# Side-chain changes in a minibinder against a DUF6916 protein

The starting design is an 89-residue helical minibinder that lies across the β-strands and neighbouring loops of its target, a DUF6916 domain-containing protein from Burkholderiaceae. The target sequence shown may be a single domain of that protein.

Target sequence: MLSIPTHAELLEAIGQRFAFGTADGQTVDTVLVHAPSGIPMNERFVCYSATFELPAGVHLPQAVYRIGSPSGRAWDLLATPTRPTDDGRATLTVVVHSHADELANAAGSRNIT

Starting binder: SFDLKNVILIKLFAAFKNPGLIEKAKKEIKEETRESLPIEEHARFVKATVSYFKQLAEEAIGDGKKGLEFMIKILEELIKVLEEEEAKQ

Co-folded model of the target and the binder:
């Protein structure tokens, strides 16, 4: 299991629900609303972000969250509160900077799970 | 450790919450960078990380913005060290 989500996985999951696990054991359902590309350090890296919309009236602080995907994958990522959506919902944004998808070509580990 | 930026983020956030961890975080980030990248890329990688944190800080609100600004400051100090090490090569 990768320690970060892939950009392709995020793009395919726009509009879908991701579960944010808090330190006190609660879970908050969010919606992934945006996953733009960034400019990576060089061609061996990719950079992207993901912005998650919280339910109405819900706020979460900057923290490391266990974020669960709709496909059952999960990661520990630092998420930061960012500008609310136009309808006033709070957001959290993560930034991912990772090696390009070279490790996906060693897909033997994926087949073993 | 192909996920250098995520490792850096987590270690810096821990140091933001506990200043006694700052020097440990710097050391671990430097060691991880050395293991993963050639020396001429160390400072550039950390500079790219700073650039993304600055972009995120423009969108960040509240105490999250303060956390990012702290992490940026620490990374800028590390850039100077990495640039000095590169110049000695």
């Amino acid at each position: 299991m990768l320690s970060i989500p892939t950009h392709a996985e995020l793009l395919e999951a726009i509009g879908q629900r991701f579960a944010f696990g808090t330190a006190d054991g609660q879970t908050v359902d969010t919606v992934l609303v945006h996953a733009p590309s960034g400019i990576p350090m060089n061609e061996r890296f990719v950079c992207y972000s993901a912005t998650f919309e919280l339910p109405a009236g819900v706020h979460l602080p900057q923290a490391v969250y266990r974020i669960g995907s709709p496909s059952g994958r999960a990661w520990d990522l630092l998420a930061t509160p960012t500008r609310p959506t136009d309808d006033g919902r709070a957001t959290l944004t993560v930034v991912v900077h990772s090696h390009a998808d070279e490790l996906a070509n060693a897909a033997g580990s994926r087949n073993i799970t | 450790s192909f996920d250098l930026k995520n490792v850096i983020l987590i270690k810096l956030f821990a140091a933001f919450k506990n200043p006694g961890l700052i020097e440990k975080a710097k050391k671990e980030i430097k060691e991880e960078t050395r293991e993963s990248l050639p020396i001429e890329e160390h400072a550039r990688f950390v500079k790219a990380t700073v650039s993304y944190f600055k972009q995120l800080a423009e969108e960040a609100i509240g105490d999250g913005k303060k956390g990012l600004e702290f992490m940026i400051k620490i990374l800028e100090e590390l850039i100077k060290v990495l640039e000095e090490e590169e110049a000695k090569q």

On binder helix 1, K5 meets target H97, while L9 and F13 rest against target L78. Helix 3 presents F45 and Y52 to the patch around target M41, C47 and H97, and L56 to target T93 and V95. Binder E59 and I61 form backbone hydrogen bonds with the target's P81–R83 loop, and helix 4 sets L68 and M71 against target T80 and L78.

All structures and binding outcomes here are computed predictions, untested by experiment. Each trial modifies the parent sequence, meaning the best design so far, and is compared with it.

## Trial 1: K5S/F45N/L68Y

K5S/F45N/L68Y is predicted to be strongly deleterious. In the parent sequence, binder K5 hydrogen-bonds to target H97, binder F45 lies against target M41, F45 and H97, and binder L68 touches target T80. The variant cannot be placed reliably, so its contacts are unknown. Shrinking two side chains around H97 may be costly, but the three changes cannot be separated.

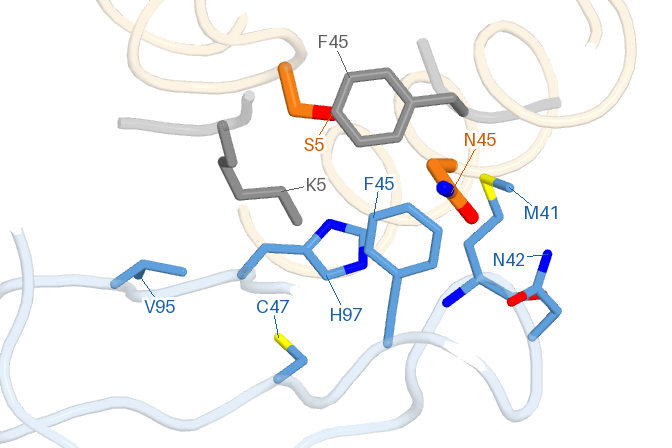
K5S and F45N overlaid on the parent pose near target M41, F45 and H97, with old side chains gray, new ones orange and target residues blue. Here and below, any dashes link polar atoms that lie close in one sampled model; some don't hold up in repeat predictions, and the text doesn't count them.

## Trial 2: K5Q

With K5Q, computed binding goes up sharply. Lysine contacts only target H97, whereas glutamine hydrogen-bonds to the backbone of V95 and H97 and lies against V96 and H97. An amide can both donate and accept hydrogen bonds, which probably suits this stretch of strand. Although binder A48 loses contact with target M41, the variant becomes the parent sequence.

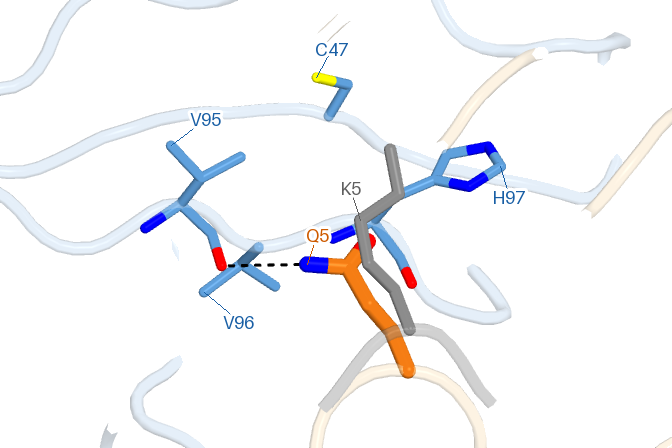
K5Q beside target V95, V96 and H97.

## Trial 3: D3L

D3L underperforms in silico. In the parent sequence, this binder loop residue touches target I4 and hydrogen-bonds to S98. Leucine keeps the I4 contact, but its side chain cannot form the bond, a likely reason for the decline. Elsewhere, binder A48 regains target M41 and binder Y52 loses target V95.

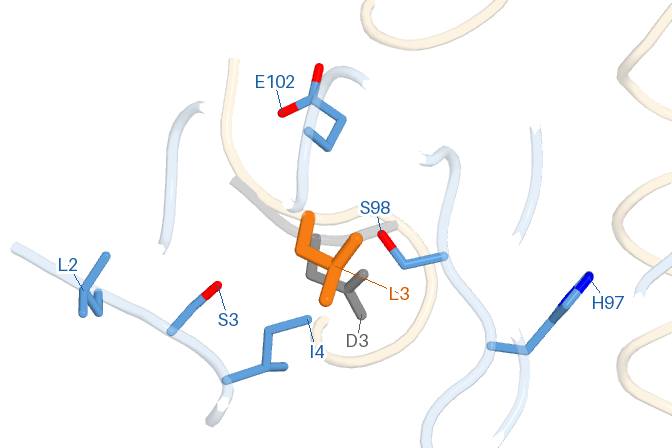
D3L near target I4, S98 and E102.

## Trial 4: D3T

The predicted effect of D3T is negative. Threonine touches target I4 and E102 but lacks aspartate's bond to S98, and binder N6 loses its bond to the target D76 backbone. Both replacements give up S98, suggesting that aspartate's reach or charge matters more than polarity alone. D3 stays.

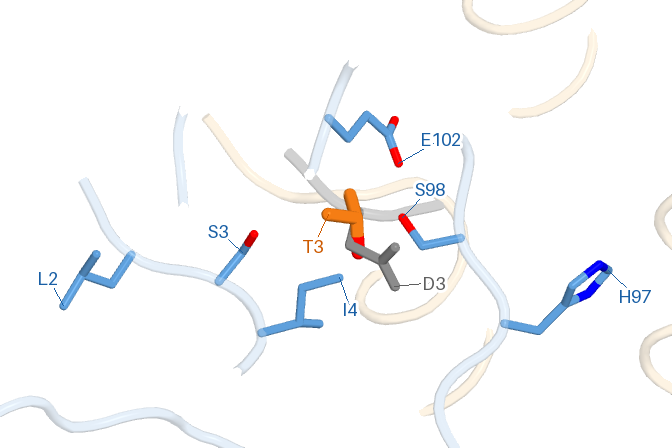
D3T with target I4, S98 and E102.

## Trial 5: F16W/E41Q

F16W/E41Q is predicted to be neutral and is not kept. Either aromatic ring at binder position 16 only grazes target Q62. On helix 3, Q41 still touches target M41 but gives up glutamate's hydrogen bond to target N42 and salt bridge with target R44. These polar links may contribute little, as is common where water competes for them.

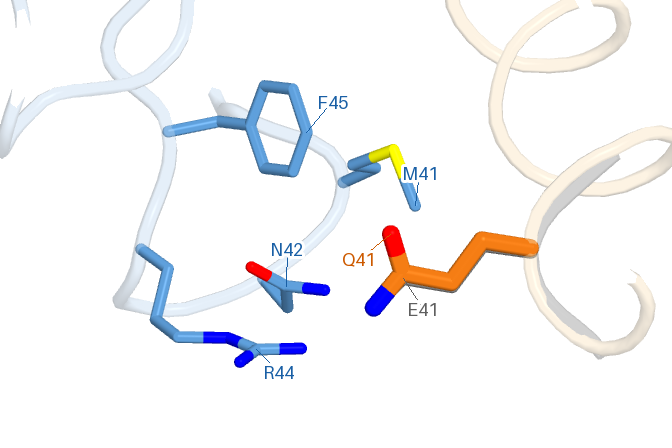
E41Q beside target M41, N42 and R44.

## Trial 6: F13N/L68Y

F13N/L68Y is expected to hurt binding severely. Binder F13 covers target Q62, A63 and L78; asparagine bonds to Q62 and touches L78 but loses A63. Binder Y68 adds target Q62 to the existing T80 contact, while binder F45 and Y52 lose target M41 and V95, respectively. Losing the ring at 13, crowding at 68, or both could be responsible.

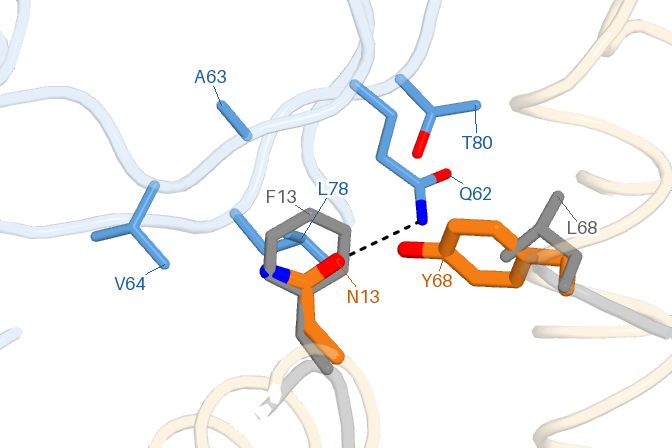
F13N and L68Y around target Q62, A63, L78 and T80.

## Trial 7: S51R/F53L

S51R/F53L outperforms the parent sequence in silico, and both changes carry forward. On helix 3, S51 has no lasting target contact, but the longer arginine reaches the backbone of target I39. Position 53 stays off the interface with either residue, so the arginine's hydrogen bond is the more visible explanation, though it is not tested alone. Binder G64 also gains a backbone bond to target Q62, while binder Q5 loses its two bonds to the target backbone.

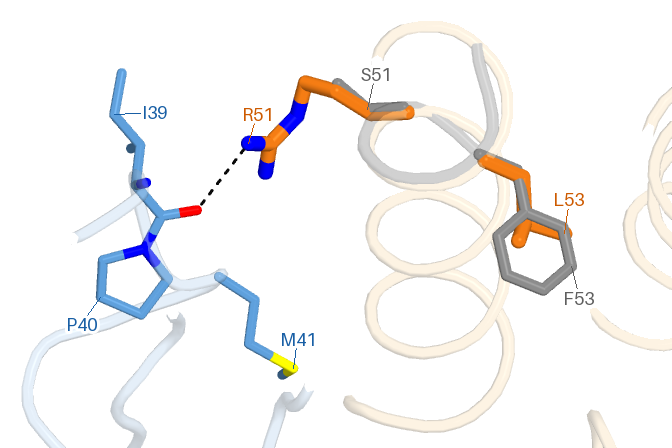
S51R and F53L with target I39, P40 and M41.

## Trial 8: F2Q/A60I/G64T

Computed binding falls steeply with F2Q/A60I/G64T. Binder F2 rests on target S3, which glutamine hardly reaches. Binder I60 presses on target T80, where alanine only brushes the surface, and T64 trades glycine's bond to target Q62 for packing against Q62 and P81. Binder I61 loses both its backbone bond and its packing with P81, and binder L68 loses T80. The added bulk may displace the binder loop.

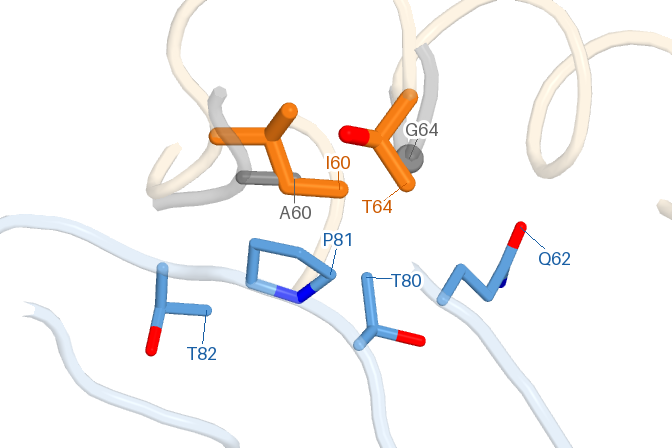
G64T and A60I near target Q62, T80, P81 and T82.

## Trial 9: F13Y/Y52Q/E59N

F13Y/Y52Q/E59N is predicted to be beneficial and becomes the parent sequence. Binder Y13 keeps phenylalanine's contacts, adding target V64 and a hydrogen bond to the Q62 backbone. Binder Q52 gives up tyrosine's contacts with target I39 and H97, but stays against C47, touches V95 and bonds to the backbone of Y48 and V96. Binder N59 keeps the backbone pairing with target R83, replaces the salt bridge with a hydrogen bond and loses T82. The new bonds to the target backbone plausibly help, although no single change can be credited.

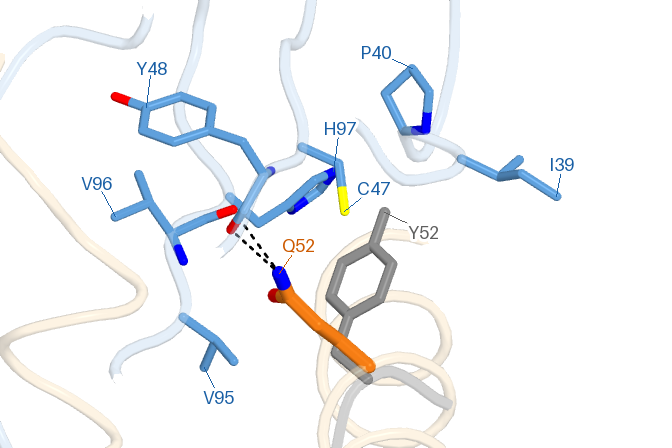
Y52Q among target I39, C47, Y48, V95 and V96.

## Trial 10: Y13I/E41Y

Y13I/E41Y leaves computed binding about level and is not adopted. Isoleucine retains target Q62 and L78 but loses A63, V64 and tyrosine's hydrogen bond. Binder Y41 keeps target M41 and exchanges the salt bridge for contact with target F45 and a bond to N42. Either both changes are tolerated, or a gain at one site offsets a loss at the other.

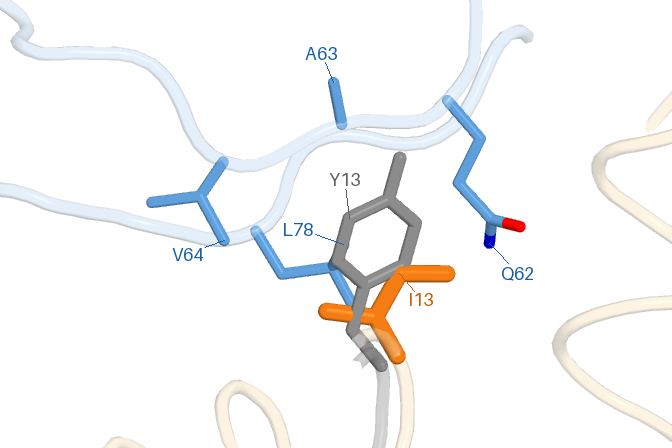
Y13I facing target Q62, A63, V64 and L78.

## Trial 11: N59M

The predicted effect of N59M is neutral, so N59 stays. Methionine drops the side-chain hydrogen bond to target R83 and lies against T82, while the backbone pairing with R83 persists. That pairing, shared by glutamate, asparagine and methionine, may matter more here than the side chain does.

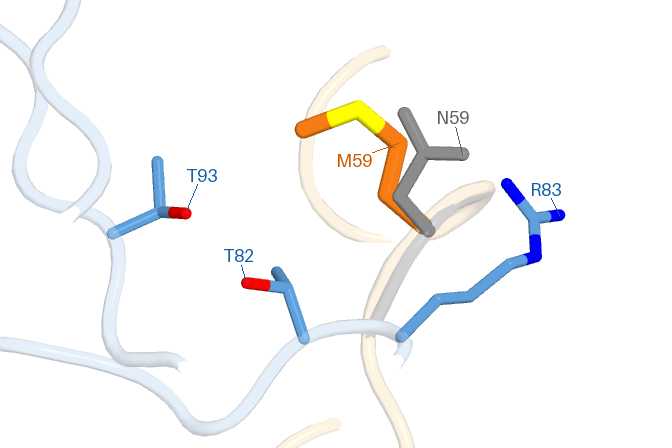
N59M beside target T82, R83 and T93.

## Trial 12: Y13V/A60F

Y13V/A60F lowers computed binding. Of tyrosine's four target partners, the short valine retains only L78. Binder F60 sits more firmly on target T80 and P81 than alanine does, but binder I61 loses its backbone bond to P81, as in trial 8. Binder Q52 also loses its bond to target Y48. Reduced coverage at 13 and crowding at 60 are both plausible causes.

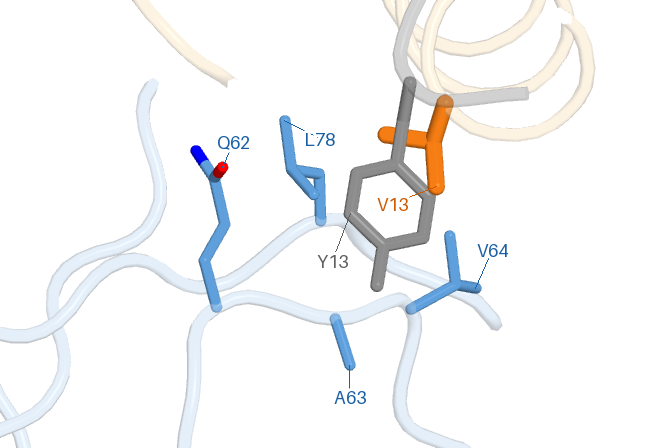
Y13V facing target Q62, A63, V64 and L78.

## Trial 13: N6D

N6D is expected to make little difference and is not retained. On helix 1, aspartate still touches target I4 but lacks the amide donor for asparagine's bond to the D76 backbone. That bond may be dispensable, or a regained bond between binder D3 and target S98 may compensate.

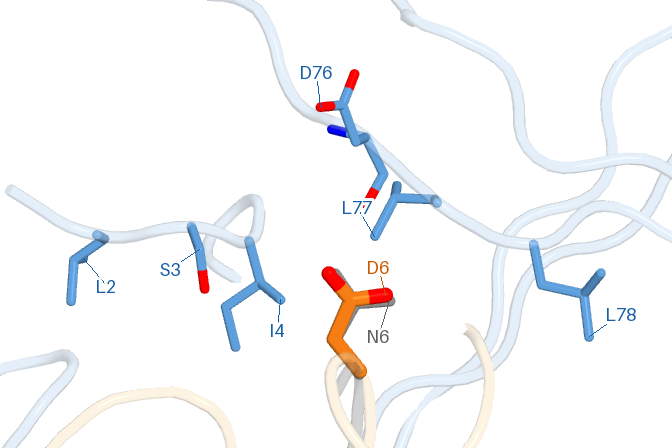
N6D near target I4, D76 and L78.

## Trial 14: R44M/R51K/G64S

In silico, R44M/R51K/G64S roughly matches the parent sequence, which stays in place. Methionine at binder position 44 touches target M41 just as arginine does. Binder K51 loses the bond to target I39, and S64 swaps glycine's bond to target Q62 for packing against Q62 and P81. The I39 bond thus seems nonessential in this combination, a reason for caution in interpreting trial 7.

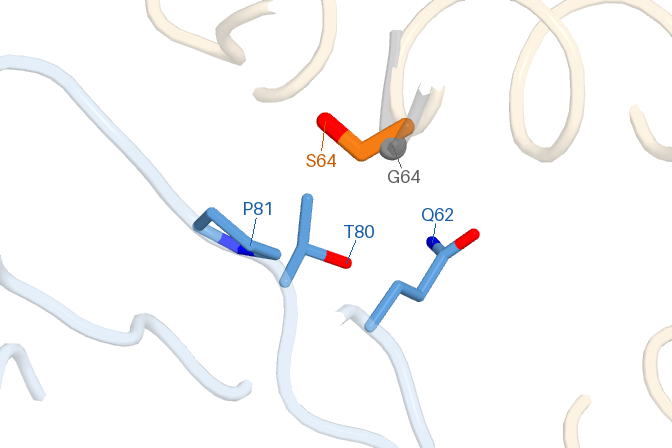
G64S beside target Q62, T80 and P81.

## Trial 15: Y13F/N59E/I61T

Y13F/N59E/I61T is predicted to be neutral and is not carried forward. Phenylalanine loses target V64 and the bond to Q62, while glutamate restores the T82 contact and the R83 salt bridge. Binder T61 no longer lies against target P81 but preserves the backbone bond to it. Reversing two changes from trial 9 costs little, pointing to Y52Q as the likely contributor there, though I61T complicates the comparison.

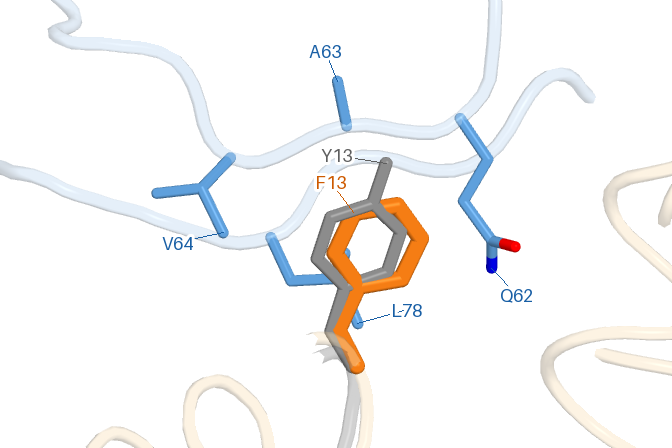
Y13F facing target Q62, A63, V64 and L78.

## Trial 16: Q5Y/L9M/A60L

Q5Y/L9M/A60L underperforms by a wide margin in silico. Binder Y5 adds target V95 to glutamine's H97 contact. Where the old residues make only glancing contact, M9 settles on target L78 and L60 on target T80 and T82. However, binder Q52 loses target V95 and both its bonds to the Y48 and V96 backbone. The tyrosine may push Q52 aside, although the other changes could also contribute.

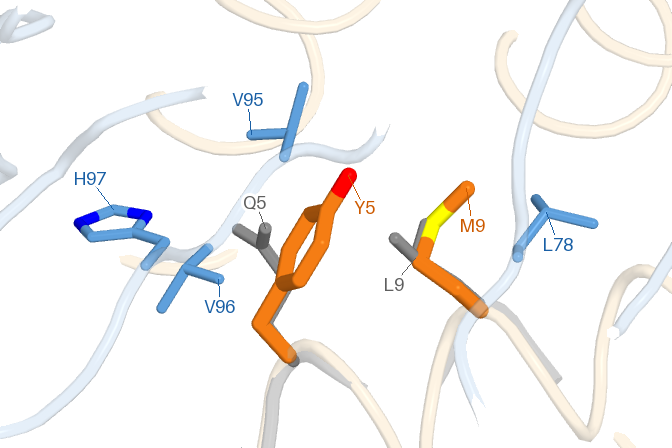
Q5Y and L9M near target L78, V95, V96 and H97.

## The resulting design

The best design is the variant from trial 9, which carries K5Q/F13Y/S51R/Y52Q/F53L/E59N. Its predicted binding is far better than that of the start, and its interface is modelled with confidence.

Final binder: SFDLQNVILIKLYAAFKNPGLIEKAKKEIKEETRESLPIEEHARFVKATVRQLKQLAENAIGDGKKGLEFMIKILEELIKVLEEEEAKQ

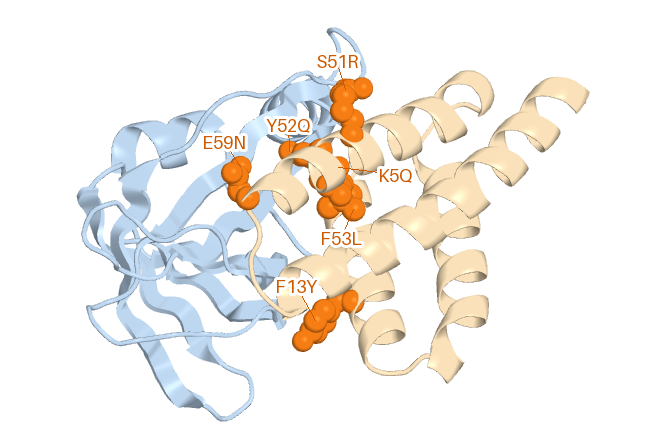
The final complex, with the target pale blue, the binder pale orange and side chains that differ from the start as orange spheres.

## What this target wants from a binder

The predictions favor glutamine at binder positions 5 and 52, beside the target's V95–H97 strand. K5Q is the only gain traced to a single change, although its bonds to the target backbone do not persist; in the final design, Q52 bonds to that strand. Aspartate is preferred over leucine or threonine at position 3. At position 13, tyrosine or phenylalanine covers target Q62, A63 and L78. Isoleucine is tolerated there alongside E41Y, whereas valine and asparagine appear only in losing combinations.

Hydrophobic contacts complete the modelled interface: binder F45 on target M41, F45 and H97, binder L56 on target T93 and V95, and binder L68 and M71 on target T80 and L78. Binder positions 59 and 61 hold the target's P81–R83 loop through their backbones and, like position 41, accept some side-chain variety. Arginine at 51 reaches target I39 but does not appear essential.

The predictions also favor keeping alanine at 60 and a small residue, glycine or serine, at 64. Every variant with a larger residue at 60, or with tyrosine at 5 or 68, fares worse, though always in the company of other changes. Extra bulk is best avoided where it risks the backbone-directed hydrogen bonds of binder Q52 and I61.